Mutating an antibody Fv against a phage gp6-like head-tail connector protein

An asparagine in a short loop between two helices stands out in a binding site that is otherwise helical and rich in aromatic and charged side chains. It belongs to the target, a phage gp6-like head-tail connector protein from Clostridiaceae, whose sequence here may be one domain of the protein. All structures and binding outcomes below are computed predictions, not measurements.

Target sequence: MLKELKQYLREDDNEDILKNLLENGKQYLNKLAGVELDYESNILAKTLLLDYCRYRYNNAIEYFLENFKEDILRLQLESAVMWSAKQKANNE

Starting Fv: VH: EVQLQQSGTVLARPGASVKMSCKASGYTFTRYATHWVKQRPGQGLEWIGTIIPVFDFISYNQKFKGKAKLTAVTSASTAYMEVSSLTNEDSAVYYCTRKPLPDGRGGHYWGQGTSVTVSS VL: DVLMTQTPLSLPVSLGDQASISCRSSQSVVFTPDLILLEWYLQKPGQSPKLLIYKASNRASGVPDRFSGSGSGTDFTLKISRVEAEDLGVYYCFQPLGQYTFGGGTKLEIK

A model of the two together, with the target as the first chain:
Amino acid sequence: MLKELKQYLREDDNEDILKNLLENGKQYLNKLAGVELDYESNILAKTLLLDYCRYRYNNAIEYFLENFKEDILRLQLESAVMWSAKQKANNE
Amino acid sequence: EVQLQQSGTVLARPGASVKMSCKASGYTFTRYATHWVKQRPGQGLEWIGTIIPVFDFISYNQKFKGKAKLTAVTSASTAYMEVSSLTNEDSAVYYCTRKPLPDGRGGHYWGQGTSVTVSS
Amino acid sequence: DVLMTQTPLSLPVSLGDQASISCRSSQSVVFTPDLILLEWYLQKPGQSPKLLIYKASNRASGVPDRFSGSGSGTDFTLKISRVEAEDLGVYYCFQPLGQYTFGGGTKLEIK
């Protein structure tokens, strides 16, 4: 994730800042989805994380929710479906 | 109804600090940016900083870093700003304002302002 | 920091005139093609500022259609097609990208 974020933001020198952006973004998106997301395999989650970091990095984070509302809703719906499937598997 | 109710007028001495409040009602406080703006008498507007609780986000105008400190108490739907090391340059009206997210439809809401006067 | 330069500082008009106010930013305020972070405010005496235009060209709710915003990149214009008495006051441009910055203001006043 850090290499991808460096490339996306064109920022090579501020790794601690970028690591904090990633950590904050993961915490936010995991809470929003209700599960711990796999940002390496879930392309929707990865894309949203990178854009979250871009918006926060550019002091534009107040626009994130509206600009990505459809993707956020899809992430929440997909996460709810996966949670329900896990509950069924555990009970069986 | 959206309202931003700011704390009352402050008379302060040079070198002191002042902490002012901006109480929000009529909306989900944590989901919106609260901006703080300074206006000296007869002068223009200066952005001081922004706090967005849902994102755990605070940003300052570089001019006000170390001068202003933004906090929020989310359970009370209240934003605070503390201005330290007061000088005559800090005598101003201070506004809090809520800006809607990008479609502009929520309107922009401004508090009534808090007047701070620094006198020797 | 993004500097916002407004011209003119004072704009005397007669009622019914067209008015034009310029705002220039030291850097582009275009964050994405659909998100141009440029706003216009009017502050009447004794009042807090009120939003007129957001995203460079979109009128806020309740703003008359005689107000129009235009521009791109770094150069923006607010036009008032026919000035009315209620339009008098100080106009500010504002950019909320990076370090949020107001322009210095333009006082619209009667000749």
């Amino acid at each position: 994730m850090l290499k991808e974020l460096k490339q996306y933001l064109r920022e090579d020198d501020n790794e601690d800042i970028l690591k904090n952006l990633l950590e904050n973004g993961k915490q936010y998106l995991n809470k929003l989805a209700g599960v711990e997301l796999d940002y390496e395999s879930n392309i929707l989650a990865k894309t949203l994380l990178l854009d979250y970091c871009r918006y926060r990095y550019n002091n534009a984070i107040e626009y994130f929710l509206e600009n990505f509302k459809e993707d956020i809703l899809r992430l929440q719906l997909e996460s709810a479906v996966m949670w329900s499937a896990k509950q069924k598997a555990n009970n069986e | 109804e959206v309202q931003l109710q700011q704390s009352g007028t402050v008379l302060a001495r040079p070198g002191a600090s002042v902490k002012m409040s901006c109480k929000a009602s009529g909306y989900t406080f944590t989901r919106y940016a609260t901006h703080w703006v300074k206006q000296r008498p007869g002068q223009g507007l200066e952005w001081i900083g922004t706090i967005i609780p849902v994102f755990d986000f605070i940003s300052y105008n570089q001019k006000f870093k170390g001068k202003a400190k933004l906090t929020a108490v989310t359970s009370a739907s209240t934003a605070y700003m503390e201005v330290s090391s007061l000088t005559n340059e800090d005598s101003a009206v201070y506004y809090c304002t809520r800006k809607p997210l990008p479609d502009g439809r929520g309107g922009h809401y401004w508090g009534q302002g808090t007047s701070v006067t620094v006198s020797s | 920091d993004v500097l916002m330069t407004q011209t003119p500082l004072s704009l005397p008009v007669s009622l019914g005139d067209q008015a034009s106010i310029s705002c220039r930013s030291s850097q582009s305020v275009v964050f994405t093609p659909d998100l141009i972070l440029l706003e216009w405010y009017l502050q009447k005496p004794g009042q807090s500022p009120k939003l007129l235009i957001y995203k460079a060209s979109n009128r806020a709710s309740g703003v008359p259609d005689r107000f129009s915003g235009s521009g791109s990149g770094t150069d923006f214009t607010l036009k008032i097609s026919r000035v009315e008495a209620e339009d008098l006051g100080v106009y500010y441009c504002f950019q909320p990208l990076g370090q949020y910055t107001f322009g210095g203001g333009t006082k619209l006043e009667i000749k």

Residues are numbered sequentially along each chain, not by an antibody scheme. Binder residues are marked heavy or light. Each round mutates the incumbent, the best design so far, and is compared with it.

Round 1 makes light L37F/G98Q, in CDR-L1 and CDR-L3. The starting design has no reliable pose, so neither original residue has known contacts. The pair is expected to hurt and is dropped. The variant cannot be placed reliably either, which leaves the result unexplained.

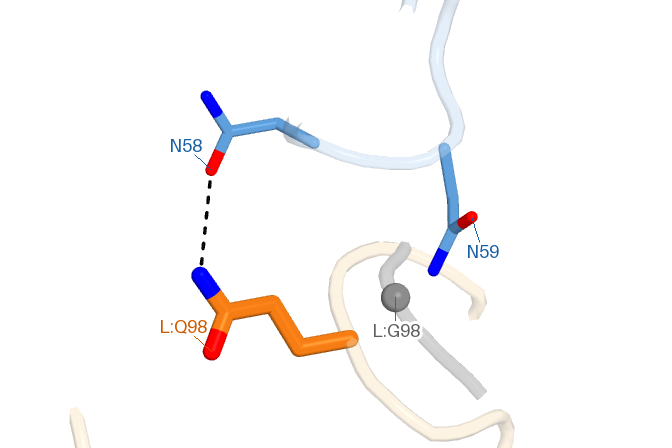
Light G98Q near target Asn58 and Asn59, with the old side chain in gray, the new one in orange and target residues in blue. In every panel, a dashed line is a polar contact in that particular model; the text goes by what most predictions agree on, which may be fewer bonds.

Round 2 makes light Y100R, replacing a CDR-L3 tyrosine whose contacts are likewise unknown. This is expected to help, and the variant becomes the incumbent. A confident pose appears, in which light Arg100 forms a salt bridge with target Glu62 and a hydrogen bond to the backbone of target Asn59. A long, positive side chain plausibly anchors the loop to this acidic spot.

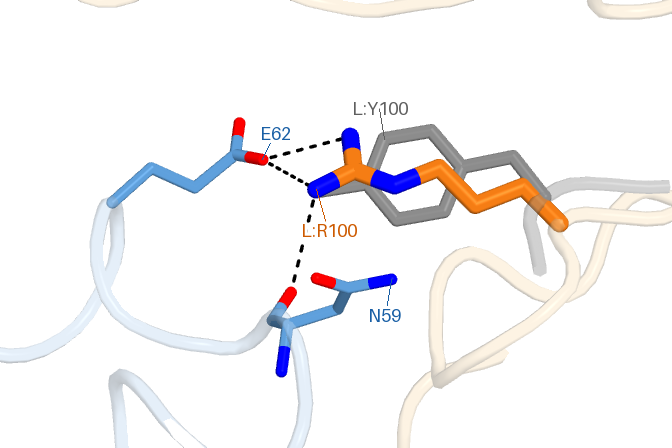
Light Y100R with target Asn59 and Glu62.

Round 3 combines heavy S59P with light L37I. Heavy Ser59, in CDR-H2, hydrogen-bonds to target Asn59, and light Leu37 packs against target Tyr63. The combination is expected to hurt badly and is discarded. The pose becomes uncertain. Proline lacks the hydroxyl and constrains the backbone, while isoleucine branches earlier than leucine, so either could be responsible.

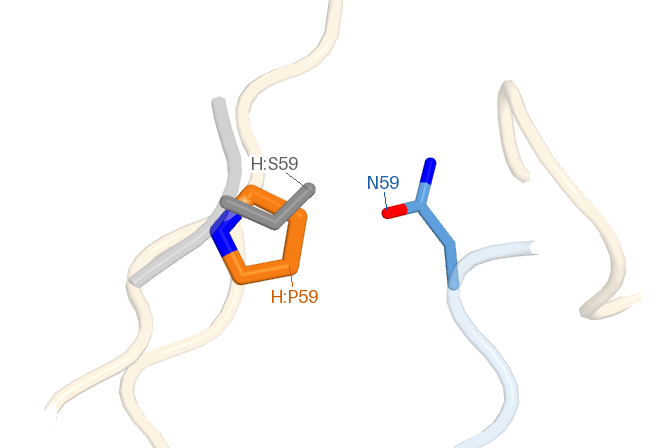
Heavy S59P with target Asn59.

Round 4 tests light F31V, at a CDR-L1 ring that lies against target Arg54, Tyr55, Asn58 and Ala60. The mutation is expected to hurt severely, and the phenylalanine stays. No dependable pose remains, probably because valine is too short to span this patch.

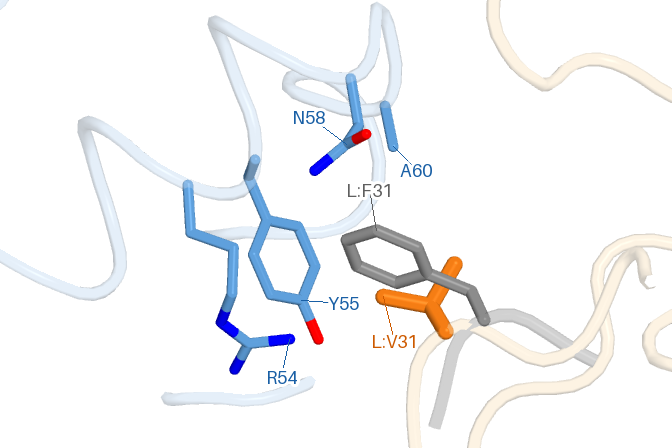
Light F31V with target Arg54, Tyr55, Asn58 and Ala60.

Round 5 pairs heavy F55T with light R100N. Heavy Phe55, in CDR-H2, rests on target Tyr28, Tyr52, Ile61 and Leu65, and its backbone hydrogen-bonds to target Arg56. Light Arg100 engages target Asn59 and Glu62. Together the mutations are expected to hurt greatly, and neither is kept. The model no longer settles on a pose. Threonine would leave much of a hydrophobic surface uncovered and asparagine cannot form the salt bridge, but the two effects are not separable.

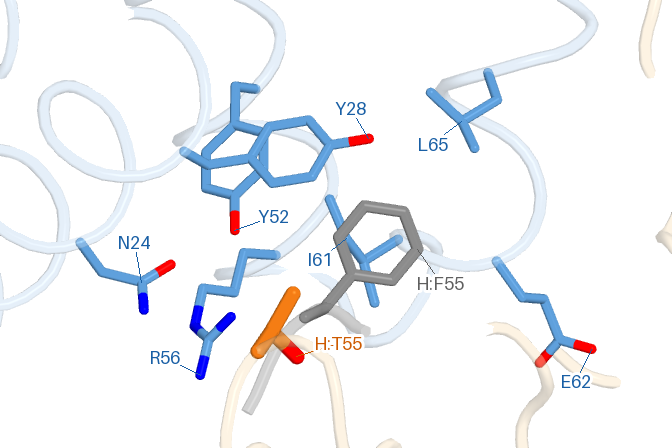
Heavy F55T, laid onto the earlier design's pose, with target Tyr28, Tyr52, Arg56, Ile61 and Leu65 among the residues drawn.

Round 6 makes heavy F55H/F57W. Heavy Phe55 covers the same hydrophobic surface, and neighbouring heavy Phe57 touches target Arg56, Asn59 and Ile61. The pair is expected to hurt, so the incumbent stands. Although both positions remain aromatic, the pose is unresolved. Histidine may be too polar, or tryptophan too bulky.

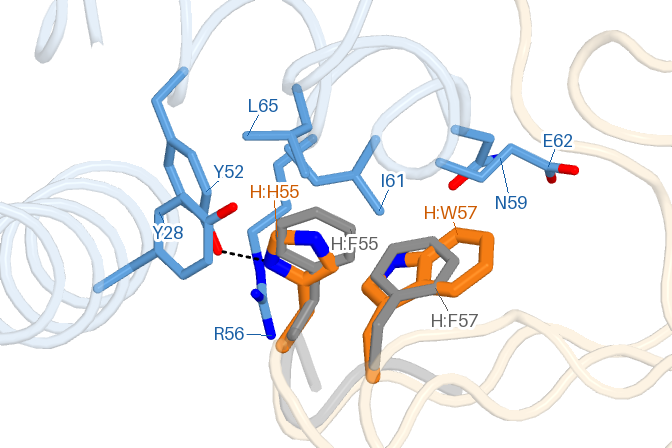
Heavy F55H/F57W with target residues including Tyr28, Tyr52, Arg56, Asn59, Ile61 and Leu65.

Round 7 joins heavy R31S to light P96G. Heavy Arg31, in CDR-H1, has no consistent target contact, and light Pro96, in CDR-L3, only grazes target Asn59 and Tyr63. The change is expected to help, and both mutations carry forward. Neither new residue holds a steady contact, so the interface does not explain the gain. Glycine may let the loop settle differently.

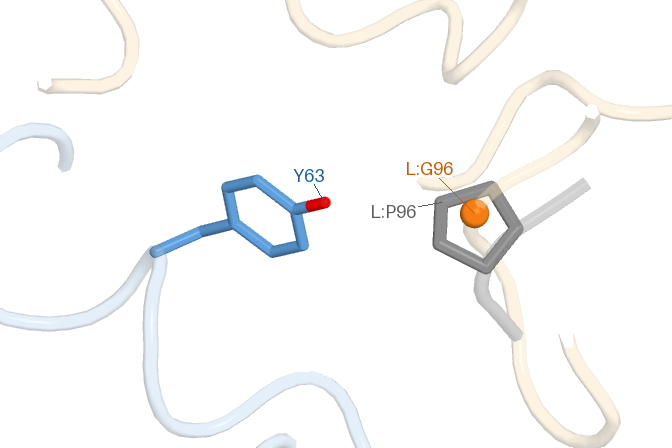
Light P96G near target Tyr63.

Round 8 makes heavy A33G, in CDR-H1, where the alanine packs against target Glu62. Removing the methyl group is expected to help, giving a new incumbent. Glycine only brushes the glutamate, which suggests that room for this charged side chain is worth more than a small nonpolar contact.

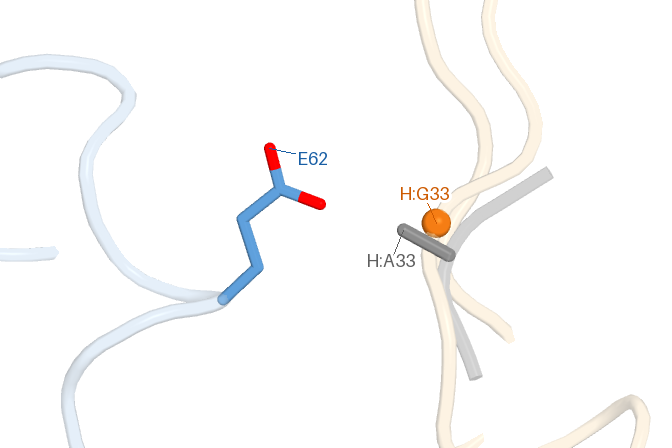
Heavy A33G with target Glu62.

Round 9 makes heavy G104K, at a CDR-H3 glycine with no steady target contact. The lysine is expected to hurt a great deal and is rejected. Confidence in the pose is lost, and no former contact accounts for it. The loop may need a conformation that favors glycine, or may have no room for a long, charged side chain.

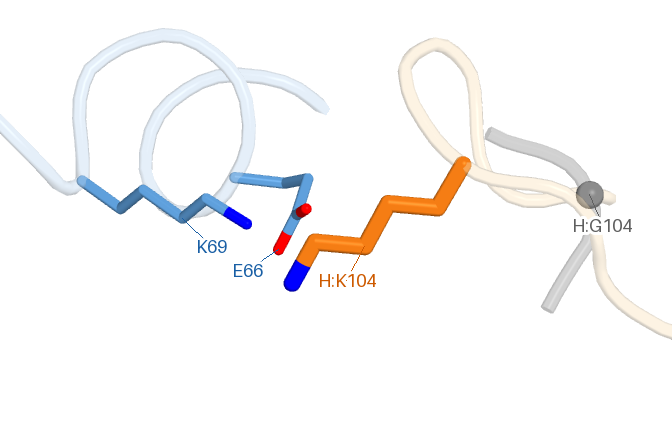
Heavy G104K, laid onto the earlier design's pose, with target Glu66 and Lys69.

Round 10 tests light L35F, at a CDR-L1 leucine that sits against target Tyr63. It is expected to make little difference, and the incumbent is unchanged. Phenylalanine meets the same tyrosine, so either hydrophobic side chain appears to serve.

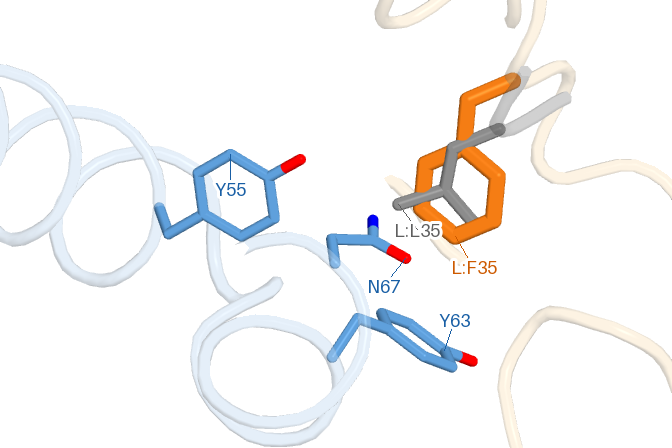
Light L35F with target Tyr55, Tyr63 and Asn67.

Round 11 combines heavy I52V with light L35F/I36T. Heavy Ile52, in CDR-H2, contacts target Glu62, light Leu35 contacts target Tyr63, and light Ile36 has no regular partner. The set is expected to help and is adopted. The mutated positions keep their contact patterns, while heavy Phe55 now also reaches target Phe64. Because light L35F alone is neutral, the gain probably involves the other mutations or the combination, perhaps through a small shift in seating.

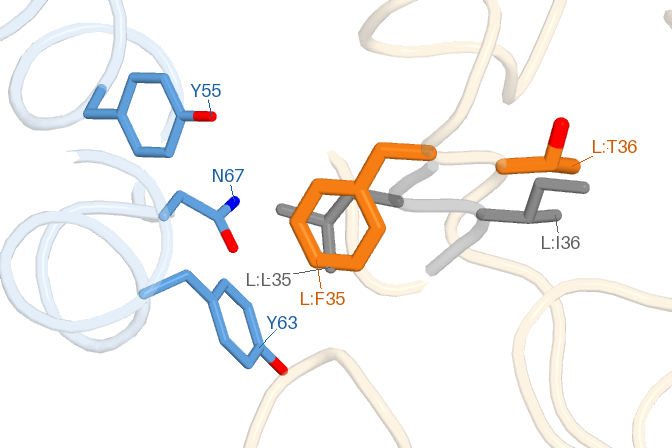
Light L35F/I36T with target Tyr55, Tyr63 and Asn67.

Round 12 pairs heavy F55W with light L97Q. Heavy Phe55 lies on target Tyr28, Tyr52, Ile61, Phe64 and Leu65, and light Leu97, in CDR-L3, packs against target Asn58. These mutations are expected to hurt markedly and are set aside. No reliable placement emerges. Tryptophan may overfill the space, though the lost leucine could matter as much.

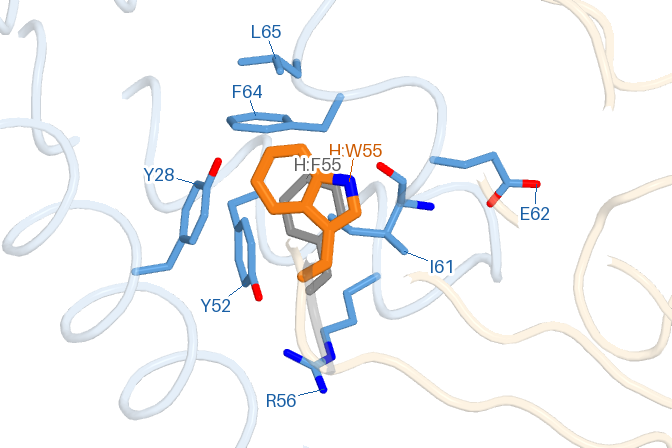
Heavy F55W with target residues including Tyr28, Tyr52, Ile61, Phe64 and Leu65.

Round 13 makes heavy G33S and light G96R/L97P. Heavy Gly33 skims target Glu62, light Gly96 now skims target Asn58 and Asn59, and light Leu97 rests on target Asn58. The trio is expected to hurt sharply, leaving the incumbent in place. The pose is again indeterminate. Added side chains at the glycines could crowd the target, and proline could distort CDR-L3.

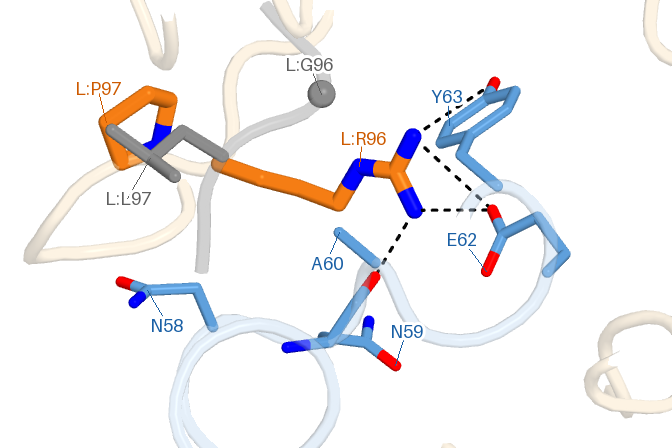
Light G96R/L97P with target Asn58, Asn59, Ala60, Glu62 and Tyr63.

Round 14 makes light T32Q/R100H. Light Thr32, in CDR-L1, just reaches target Arg54. Light Arg100 packs against target Asn59, hydrogen-bonds to its backbone and pairs with target Glu62. The double mutation is expected to help and takes over as incumbent. Light Gln32 hydrogen-bonds to target Arg54 and Tyr55 and packs on the tyrosine, whereas light His100 keeps only faint contact with target Asn59. The longer amide may offset the lost salt bridge, although neither mutation is tested alone.

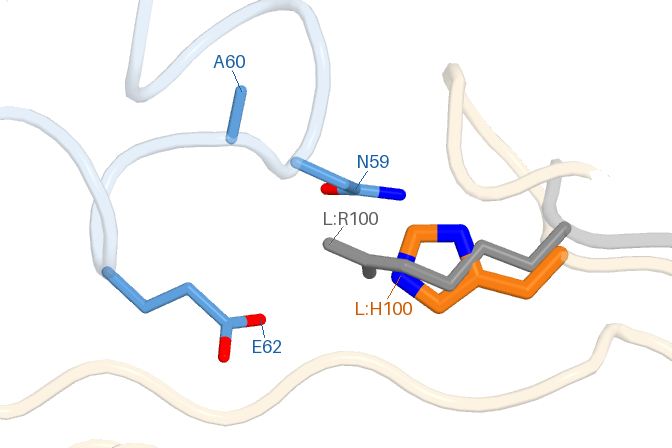
Light R100H with target Asn59, Ala60 and Glu62.

Round 15 combines heavy H108S with light F31L/Q32T. Heavy His108, in CDR-H3, has no stable contact. Light Phe31 covers target Arg54, Tyr55, Asn58 and Ala60, with a backbone hydrogen bond to the arginine, and light Gln32 bonds to target Arg54 and Tyr55. The set is expected to leave binding about the same and is not adopted. Heavy Ser108 stays out of contact, light Leu31 keeps the packing except on target Ala60, and the hydrogen bonds at both light positions disappear. Light Phe35 gains contact with target Tyr55 and light His100 bonds to the backbone of target Asn59, which may compensate.

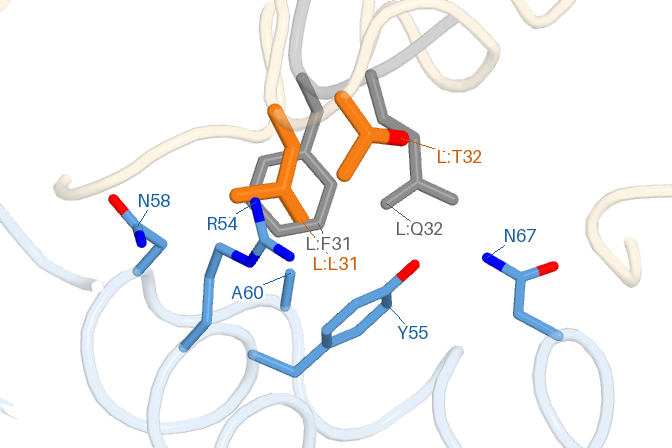
Light F31L/Q32T with target Arg54, Tyr55, Asn58, Ala60 and Asn67.

Round 16 makes light L37V/E39V/G98Q. Light Leu37 packs on target Tyr63, which light Glu39, also in CDR-L1, only grazes. The backbone of light Gly98 hydrogen-bonds to target Asn59 and to the backbone of target Asn58. The combination is expected to hurt substantially and is discarded. Light Val37 scarcely reaches the tyrosine, light Val39 has no steady contact, and light Gln98 loses the hydrogen bonds. Heavy Lys99 gains a salt bridge to target Glu62 and a hydrogen bond to target Tyr63, but these apparently do not make up for the losses.

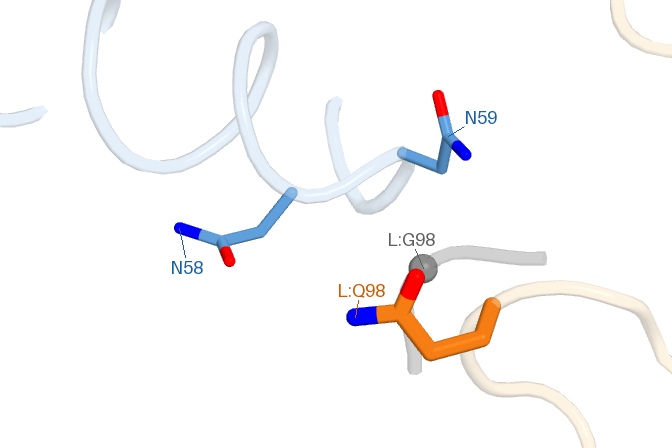
Light G98Q with target Asn58 and Asn59.

The best design is the round 14 variant, carrying heavy R31S/A33G/I52V and light T32Q/L35F/I36T/P96G/Y100H. It has a confident modelled interface and is predicted to bind far better than the start.

Final Fv: VH: EVQLQQSGTVLARPGASVKMSCKASGYTFTSYGTHWVKQRPGQGLEWIGTIVPVFDFISYNQKFKGKAKLTAVTSASTAYMEVSSLTNEDSAVYYCTRKPLPDGRGGHYWGQGTSVTVSS VL: DVLMTQTPLSLPVSLGDQASISCRSSQSVVFQPDFTLLEWYLQKPGQSPKLLIYKASNRASGVPDRFSGSGSGTDFTLKISRVEAEDLGVYYCFQGLGQHTFGGGTKLEIK

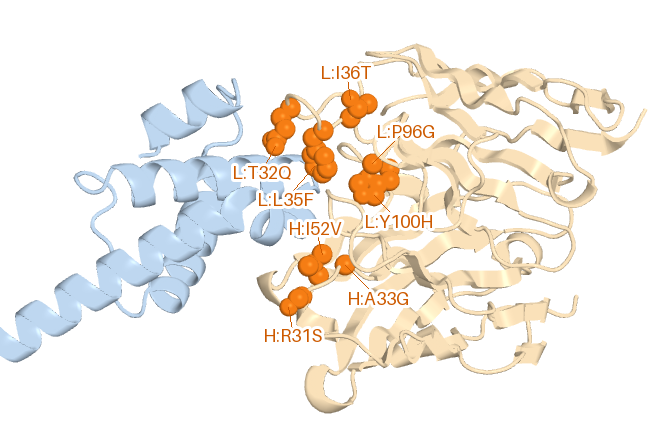
The whole final complex, with the target in pale blue, the binder in pale orange and side chains that differ from the start as orange spheres.

Against this target, the predictions favor hydrophobic side chains of matched size. Heavy Phe55 covers target Tyr28, Tyr52, Ile61, Phe64 and Leu65, with heavy Phe57 alongside. Every variant replacing heavy Phe55 fares worse, though each carries another mutation. Light 31 suits phenylalanine, or leucine in one combination, over target Arg54, Tyr55 and Asn58. Target Tyr63 takes leucine or phenylalanine at light 35 and leucine at light 37.

The polar parts of the site favor hydrogen bonds and room. Heavy Ser59 and the backbone of light Gly98 engage target Asn59, light Gly98 and Leu97 meet target Asn58, and light Gln32 offers useful but apparently replaceable bonds. Target Glu62 accepts a hydrogen bond from heavy His35 and prefers glycine at heavy 33. Its salt bridge to light Arg100 accompanies the first confident pose but is dispensable later. In CDR-H3, heavy Leu101, Pro102 and Arg105 contact target Glu66, the arginine through a salt bridge. The predictions argue against valine at light 31 and lysine at heavy 104 and, less directly, against side chains at light 96 and 98 or proline at heavy 59 and light 97.